# Nanobody substitutions at a histidine kinase surface

A tyrosine on a β-strand, with charged side chains and an exposed loop backbone nearby, marks the binding site on this histidine kinase from *Adonisia turfae*. All structures and binding effects here are computed, and none has been tested experimentally.

Target sequence, possibly a single domain: MLQDGRNIPKARRGVQSSPQGRFLSVNPALAKFYGYDSPQEMIEQITNIGKQLYVDLERRAEFRELLDQQGFVKDFEYRCYRKDGDIIWAQIDARSVKDNNGNVLYYEGIVQDITERKRREDELKRQLEELQIEIDHKKREEEVKSLTSSTYFQEAQEEISDVNLDEFWS

Starting nanobody (VHH): QVQLQESGGGLVQPGGSLRLSCAASGSISSIDRMGWYRQPPGKQREWVATIIQNGITNYADSVKGRFAISRDNAKNTVYLQMNDLKPEDTAVYYCNAIKDTRDSWGQGTQVTVSS

Numbering is sequential along each chain and follows no antibody scheme. In the starting model, the binder's CDR1 and CDR2 loops meet that tyrosine, Tyr81, while its framework residue Trp47 rests against target Lys83 and Asp84. Each variant is made from, and compared with, the baseline, meaning the best design so far.

## 1. Asn58Ser

Binder Asn58, in CDR2, hydrogen-bonds to the backbone of target Lys83. Serine gives a large predicted loss, and the variant cannot be placed reliably on the target. The shorter side chain probably fails to reach that backbone.

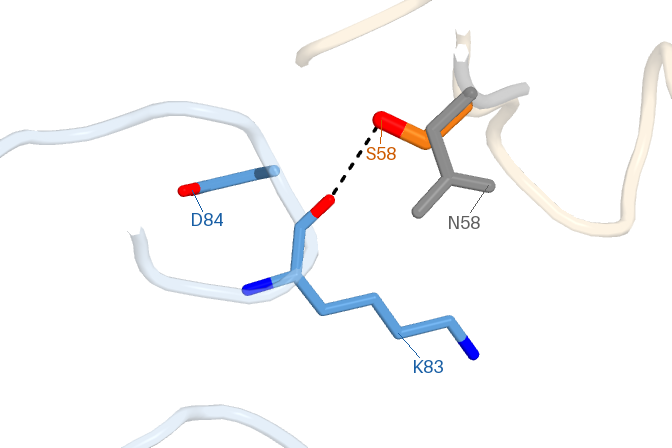
Asn58Ser, with the old side chain in gray, the new one in orange, and target Lys83 and Asp84 in blue. Throughout, dashed lines are the polar contacts of just the one model drawn; the discussion ignores those that don't recur across predictions.

## 2. Ile52Trp

Tryptophan replaces CDR2 Ile52, which lies against target Tyr81. The predicted loss is large, and no dependable binding geometry emerges. The indole may be too bulky for the space beside the tyrosine.

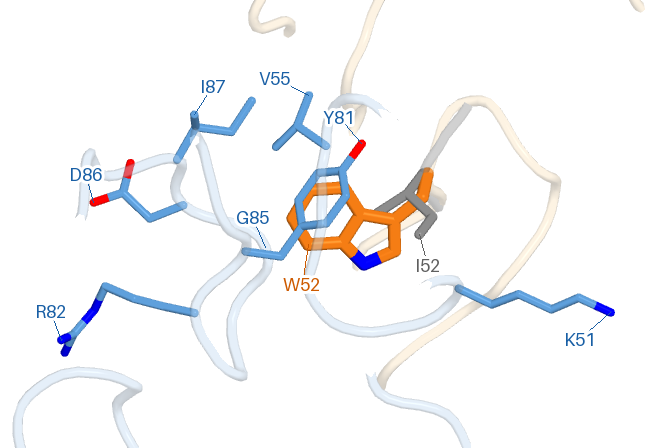
Ile52Trp laid onto the earlier design's pose, near target Lys51, Tyr81 and Gly85.

## 3. Ile52Phe

The same isoleucine beside target Tyr81 becomes phenylalanine. A predicted loss follows, again with uncertain placement. It is milder than with tryptophan, consistent with a penalty that grows with ring size.

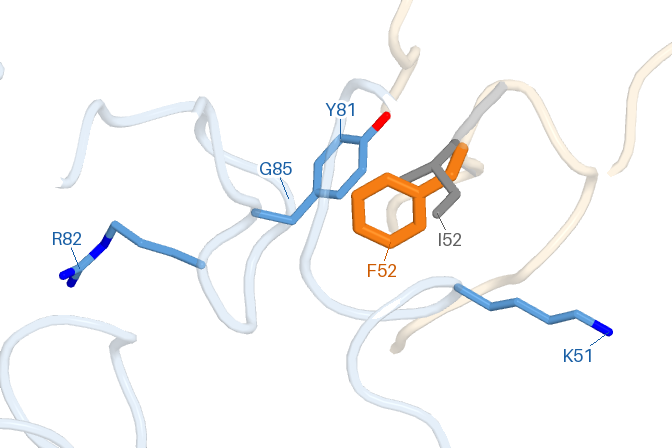
Ile52Phe laid onto the earlier design's pose, near target Tyr81, Arg82 and Gly85.

## 4. Gln53Tyr

Gln53 in CDR2 only grazes target Tyr81. Substituting tyrosine brings a predicted loss and leaves the complex poorly defined. A rigid ring may fit less easily here than a flexible chain.

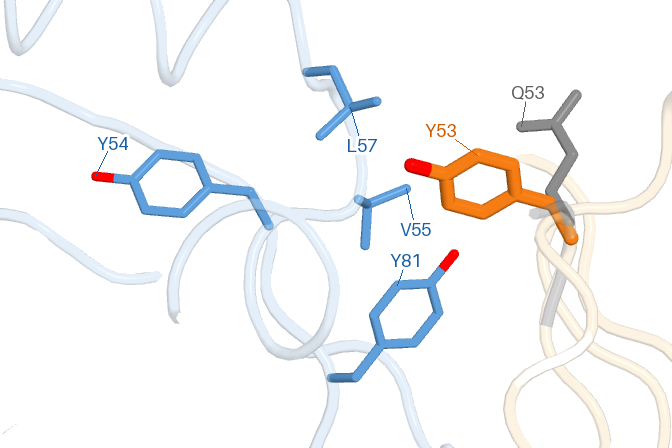
Gln53Tyr with target Tyr54, Val55, Leu57 and Tyr81.

## 5. Thr57Ile

Isoleucine replaces CDR2 Thr57, which makes no consistent contact with the target. The result is a large predicted loss, without a reliable model of the complex. The contacts do not explain this, although a change in loop shape is possible.

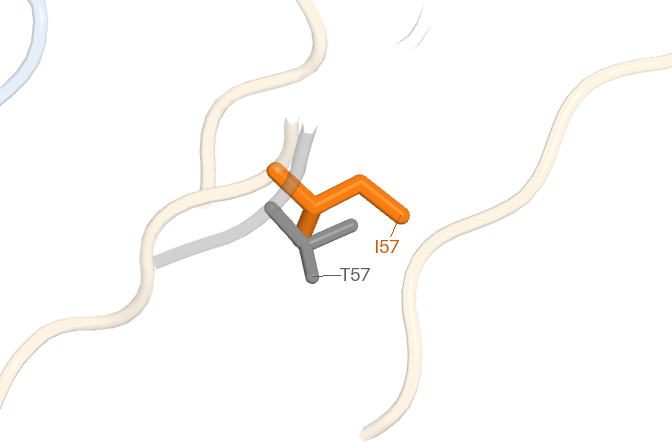
Thr57Ile, with no target residue close enough to be drawn.

## 6. Ile56Val

Ile56 in CDR2 leans on target Lys51, and valine shortens it by one carbon. Predicted binding is essentially unchanged, so the starting design remains the baseline. Valine just brushes target Lys51 and Gln52, suggesting that close packing here contributes little.

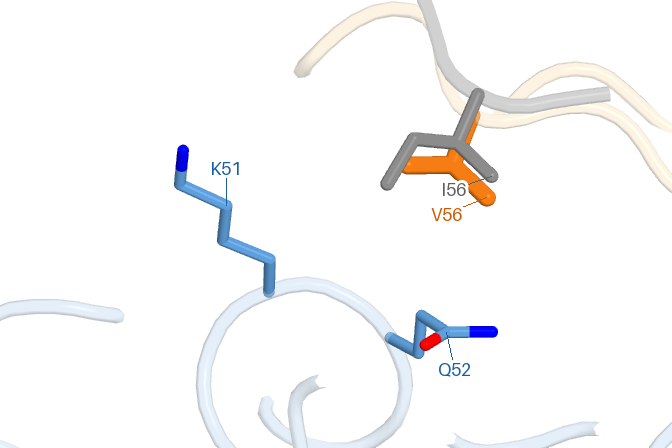
Ile56Val beside target Lys51 and Gln52.

## 7. Asp32Glu + Asn54Gln

Both substitutions lengthen a side chain by one methylene. CDR1 Asp32 touches target Val55, forms a salt bridge with Arg79 and makes a backbone hydrogen bond to Tyr81. CDR2 Asn54 hydrogen-bonds to the backbone of target Lys51. The pair yields a large predicted gain and becomes the baseline.

Binder Glu32 keeps the aspartate's contacts and also reaches target Ile87, while binder Gln54 switches its hydrogen bonding to target Tyr81 and the backbone of target Tyr54. Elsewhere, binder Thr50 settles against target Asp84, and binder Arg33 loses its packing with target Tyr81 and its bond to the Gly85 backbone. Longer reach plausibly helps, but neither substitution can be credited alone.

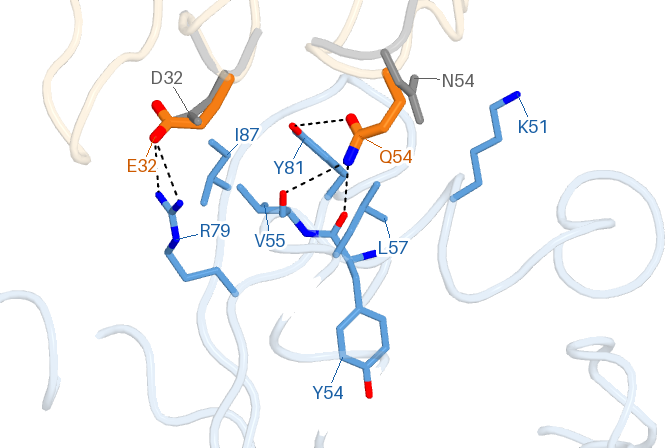
Asp32Glu + Asn54Gln among target Lys51, Tyr54, Val55, Arg79, Tyr81 and Ile87.

## 8. Glu32Val

Valine replaces binder Glu32, which pairs with target Arg79 and contacts Val55, Tyr81 and Ile87. This causes a large predicted loss. The Val55 packing and backbone bond to Tyr81 survive, but the salt bridge and Ile87 contact disappear, probably because valine lacks both charge and length. New hydrogen bonds elsewhere, including binder Thr101 to target Asp122, do not compensate.

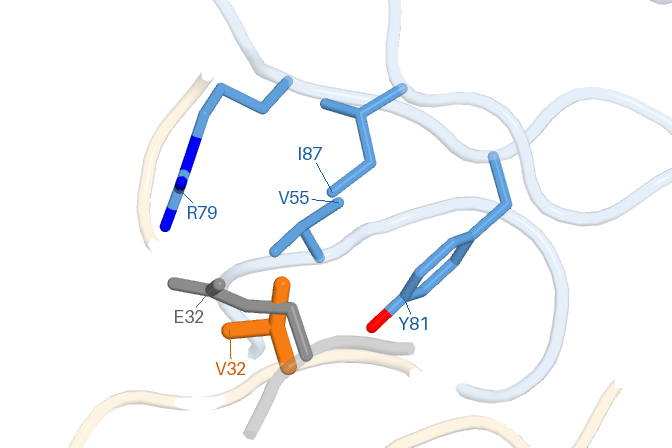
Glu32Val with target Val55, Arg79, Tyr81 and Ile87.

## 9. Gln53Arg

Binder Gln53, still in marginal contact with target Tyr81, becomes arginine. The variant shows a predicted gain and is carried forward. Arginine forms a salt bridge with target Asp56 and hydrogen-bonds to the Val55 backbone, while binder Gln54 now rests on target Leu57. These additions appear to outweigh any repulsion from nearby target Arg79.

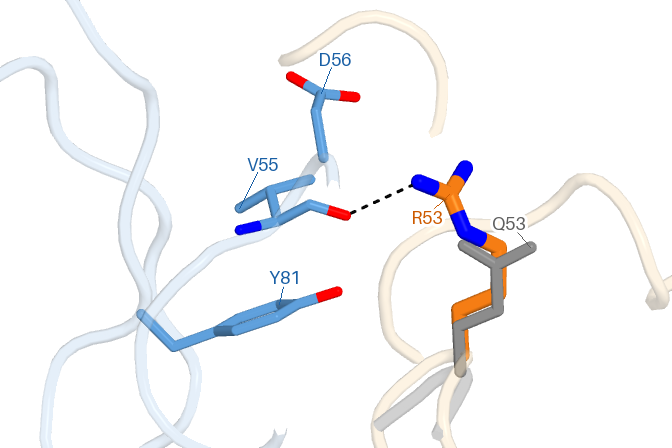
Gln53Arg near target Val55, Asp56 and Tyr81.

## 10. Arg53Thr

Threonine takes the place of binder Arg53, the partner of target Asp56 and the Val55 backbone. A large predicted loss results. Threonine holds no lasting target contact, presumably because a short, neutral side chain cannot engage either group.

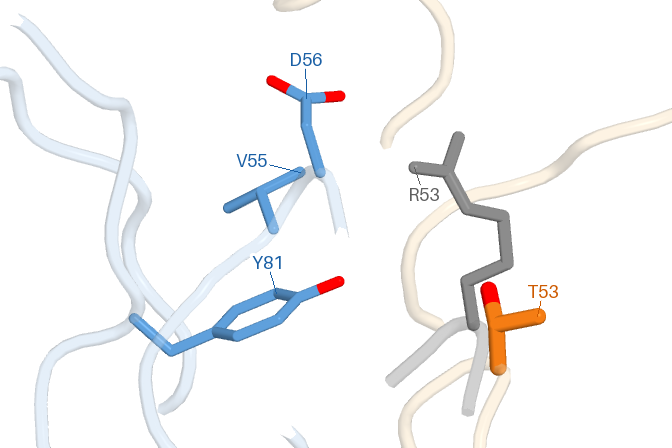
Arg53Thr with target Val55, Asp56 and Tyr81.

## 11. Ile52Leu + Arg102Glu

Binder Ile52 sits against target Tyr81, and CDR3 Arg102 lies near the like-charged target Arg126. Together, the substitutions produce a predicted loss. Leucine still meets Tyr81, and glutamate removes the like-charge pairing without finding a stable partner. The contacts offer no clear cause, and the two effects cannot be separated.

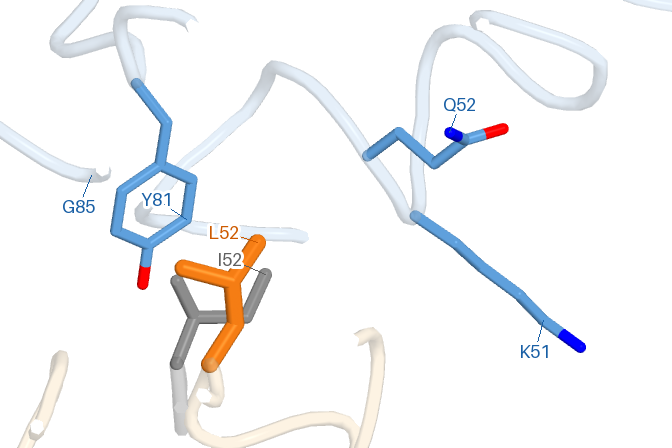
Ile52Leu with target Lys51, Gln52, Tyr81 and Gly85.

## 12. Arg53Tyr

Binder Arg53, bonded to target Asp56 and the Val55 backbone, is exchanged for tyrosine. The variant suffers a large predicted loss, and its position on the target is uncertain. As in variant 4, the ring may fit poorly, and here a salt bridge is also forfeited.

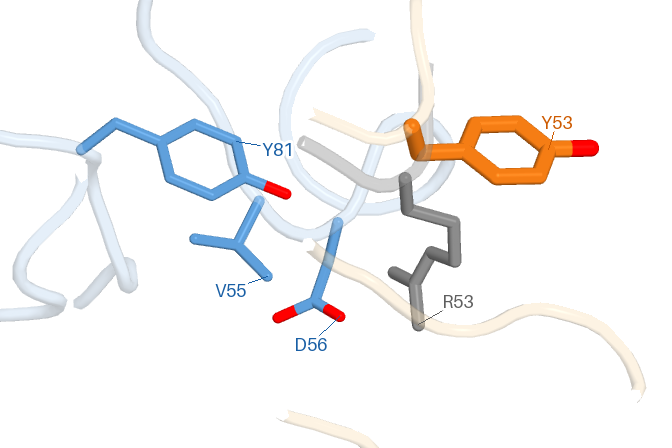
Arg53Tyr beside target Val55, Asp56 and Tyr81.

## 13. Thr101Phe

Thr101 in CDR3 lightly touches target Arg79 and Asp122. Phenylalanine leads to a predicted loss, even though its ring lies against target Trp89, Lys118, Arg119 and Asp122. The contacts leave this unexplained, and show that added packing need not improve a design.

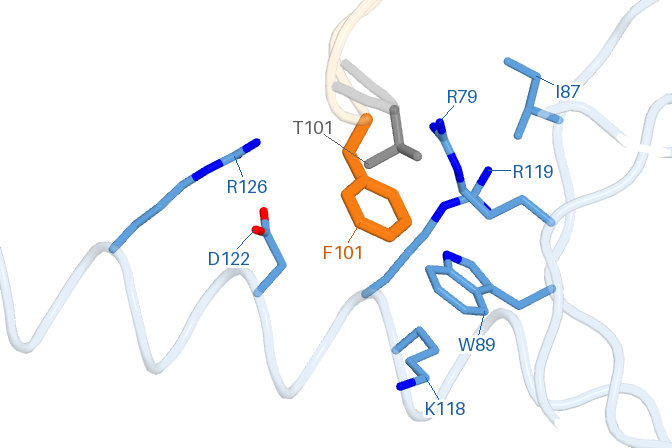
Thr101Phe among target Arg79, Trp89, Lys118, Arg119 and Asp122.

## 14. Gln54Ile

Binder Gln54 hydrogen-bonds to the backbone of target Tyr54 and contacts Leu57. With isoleucine there is a large predicted loss and no well-defined complex. The branched, nonpolar side chain cannot supply the hydrogen bond, which is a likely cause.

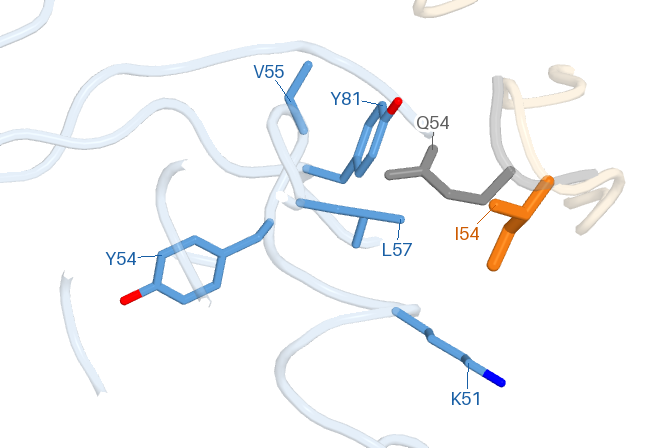
Gln54Ile near target Tyr54, Leu57 and Tyr81.

## 15. Arg33Lys

Lysine replaces CDR1 Arg33, which in the baseline lies over target Gly85 and hydrogen-bonds to the Asp84 backbone. A predicted gain makes this the new baseline. Lysine keeps the Gly85 contact but drops the hydrogen bond, so the contacts alone do not account for the result. A slimmer cation may simply fit better against the loop.

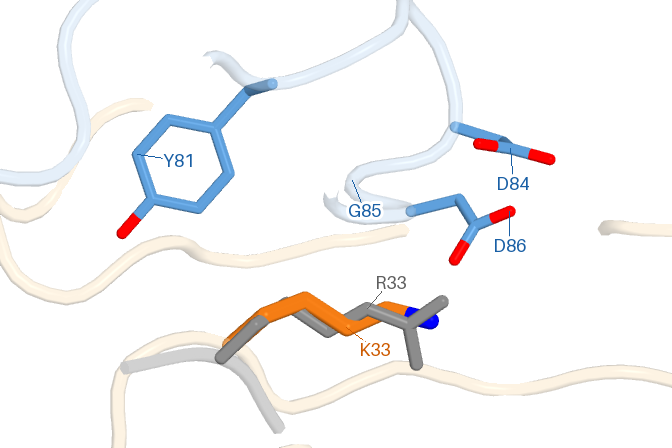
Arg33Lys with target Tyr81, Asp84, Gly85 and Asp86.

## 16. Ile98Glu

Ile98 in CDR3 makes a hydrophobic contact with target Ile87. Changing it to glutamate incurs a predicted loss. The new side chain still meets Ile87 but brings negative charge close to target Asp86, where repulsion is likely.

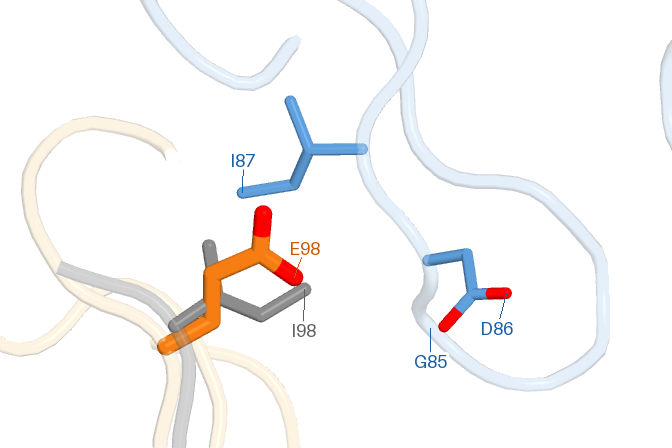
Ile98Glu beside target Gly85, Asp86 and Ile87.

## 17. Thr101Gly

Glycine removes the side chain of binder Thr101, which now only skims target Arg79. There is no appreciable predicted change, and threonine is retained. The faint contact persists, so the threonine side chain probably adds little.

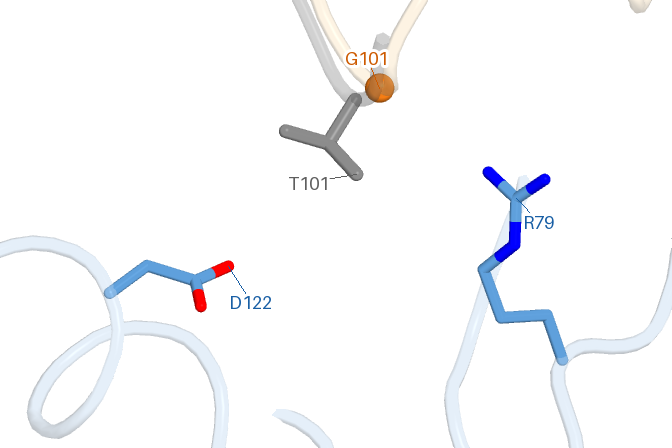
Thr101Gly with target Arg79 and Asp122.

## 18. Asn58Trp

Tryptophan replaces binder Asn58, still hydrogen-bonded to the backbone of target Lys83. The outcome is a large predicted loss, with no trustworthy placement. Since the smaller serine also fares poorly, this position seems to need asparagine's particular size and amide group.

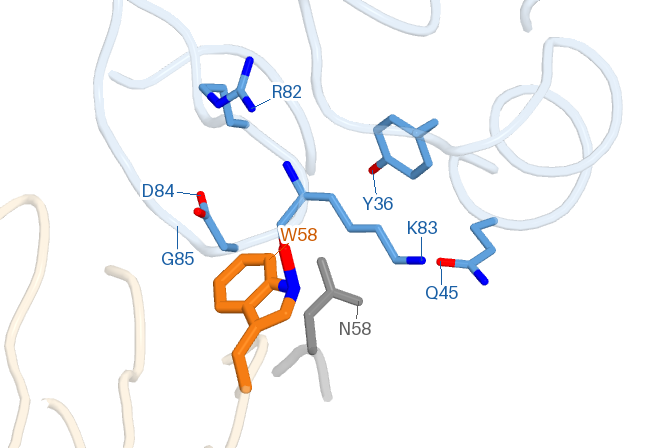
Asn58Trp among target Tyr36, Gln45, Lys83 and Asp84.

## The resulting design and the target's preferences

The best design is variant 15, which carries Asp32Glu + Arg33Lys + Gln53Arg + Asn54Gln. It shows a large predicted gain over the start, and its interface is modeled with confidence.

Final nanobody: QVQLQESGGGLVQPGGSLRLSCAASGSISSIEKMGWYRQPPGKQREWVATIIRQGITNYADSVKGRFAISRDNAKNTVYLQMNDLKPEDTAVYYCNAIKDTRDSWGQGTQVTVSS

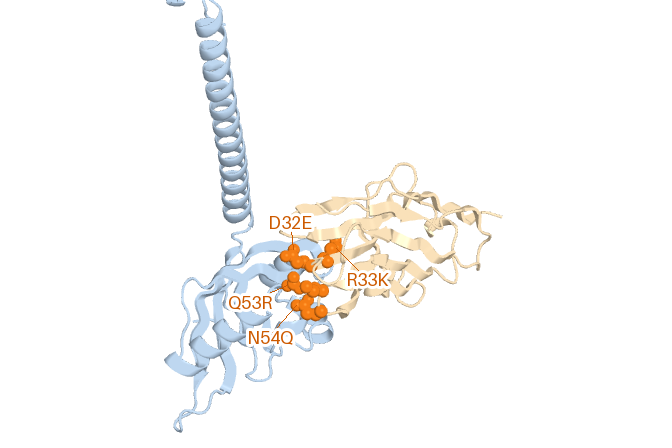
The final complex, with the target in pale blue, the binder in pale orange, and side chains that differ from the start as orange spheres.

The predictions favor compact hydrophobic packing surrounded by long polar side chains. Binder Ile52 covers target Tyr81, and binder Ile98 meets target Ile87. Around them, the preferred binder residues are glutamate at 32 for target Arg79, arginine at 53 for target Asp56, and glutamine at 54 for the backbone of target Tyr54. Along the target loop from Lys83 to Gly85, the models favor asparagine at binder position 58 and lysine over arginine at 33. Binder Trp47 and Thr50 also bond to that loop's backbone, though neither is varied.

On the binder, the predictions tolerate trimming at 56 and 101. They disfavor aromatic rings at 52, 53, 58 and 101, short or nonpolar replacements at 32, 53, 54 and 58, isoleucine at 57, and a negative charge at 98 beside target Asp86.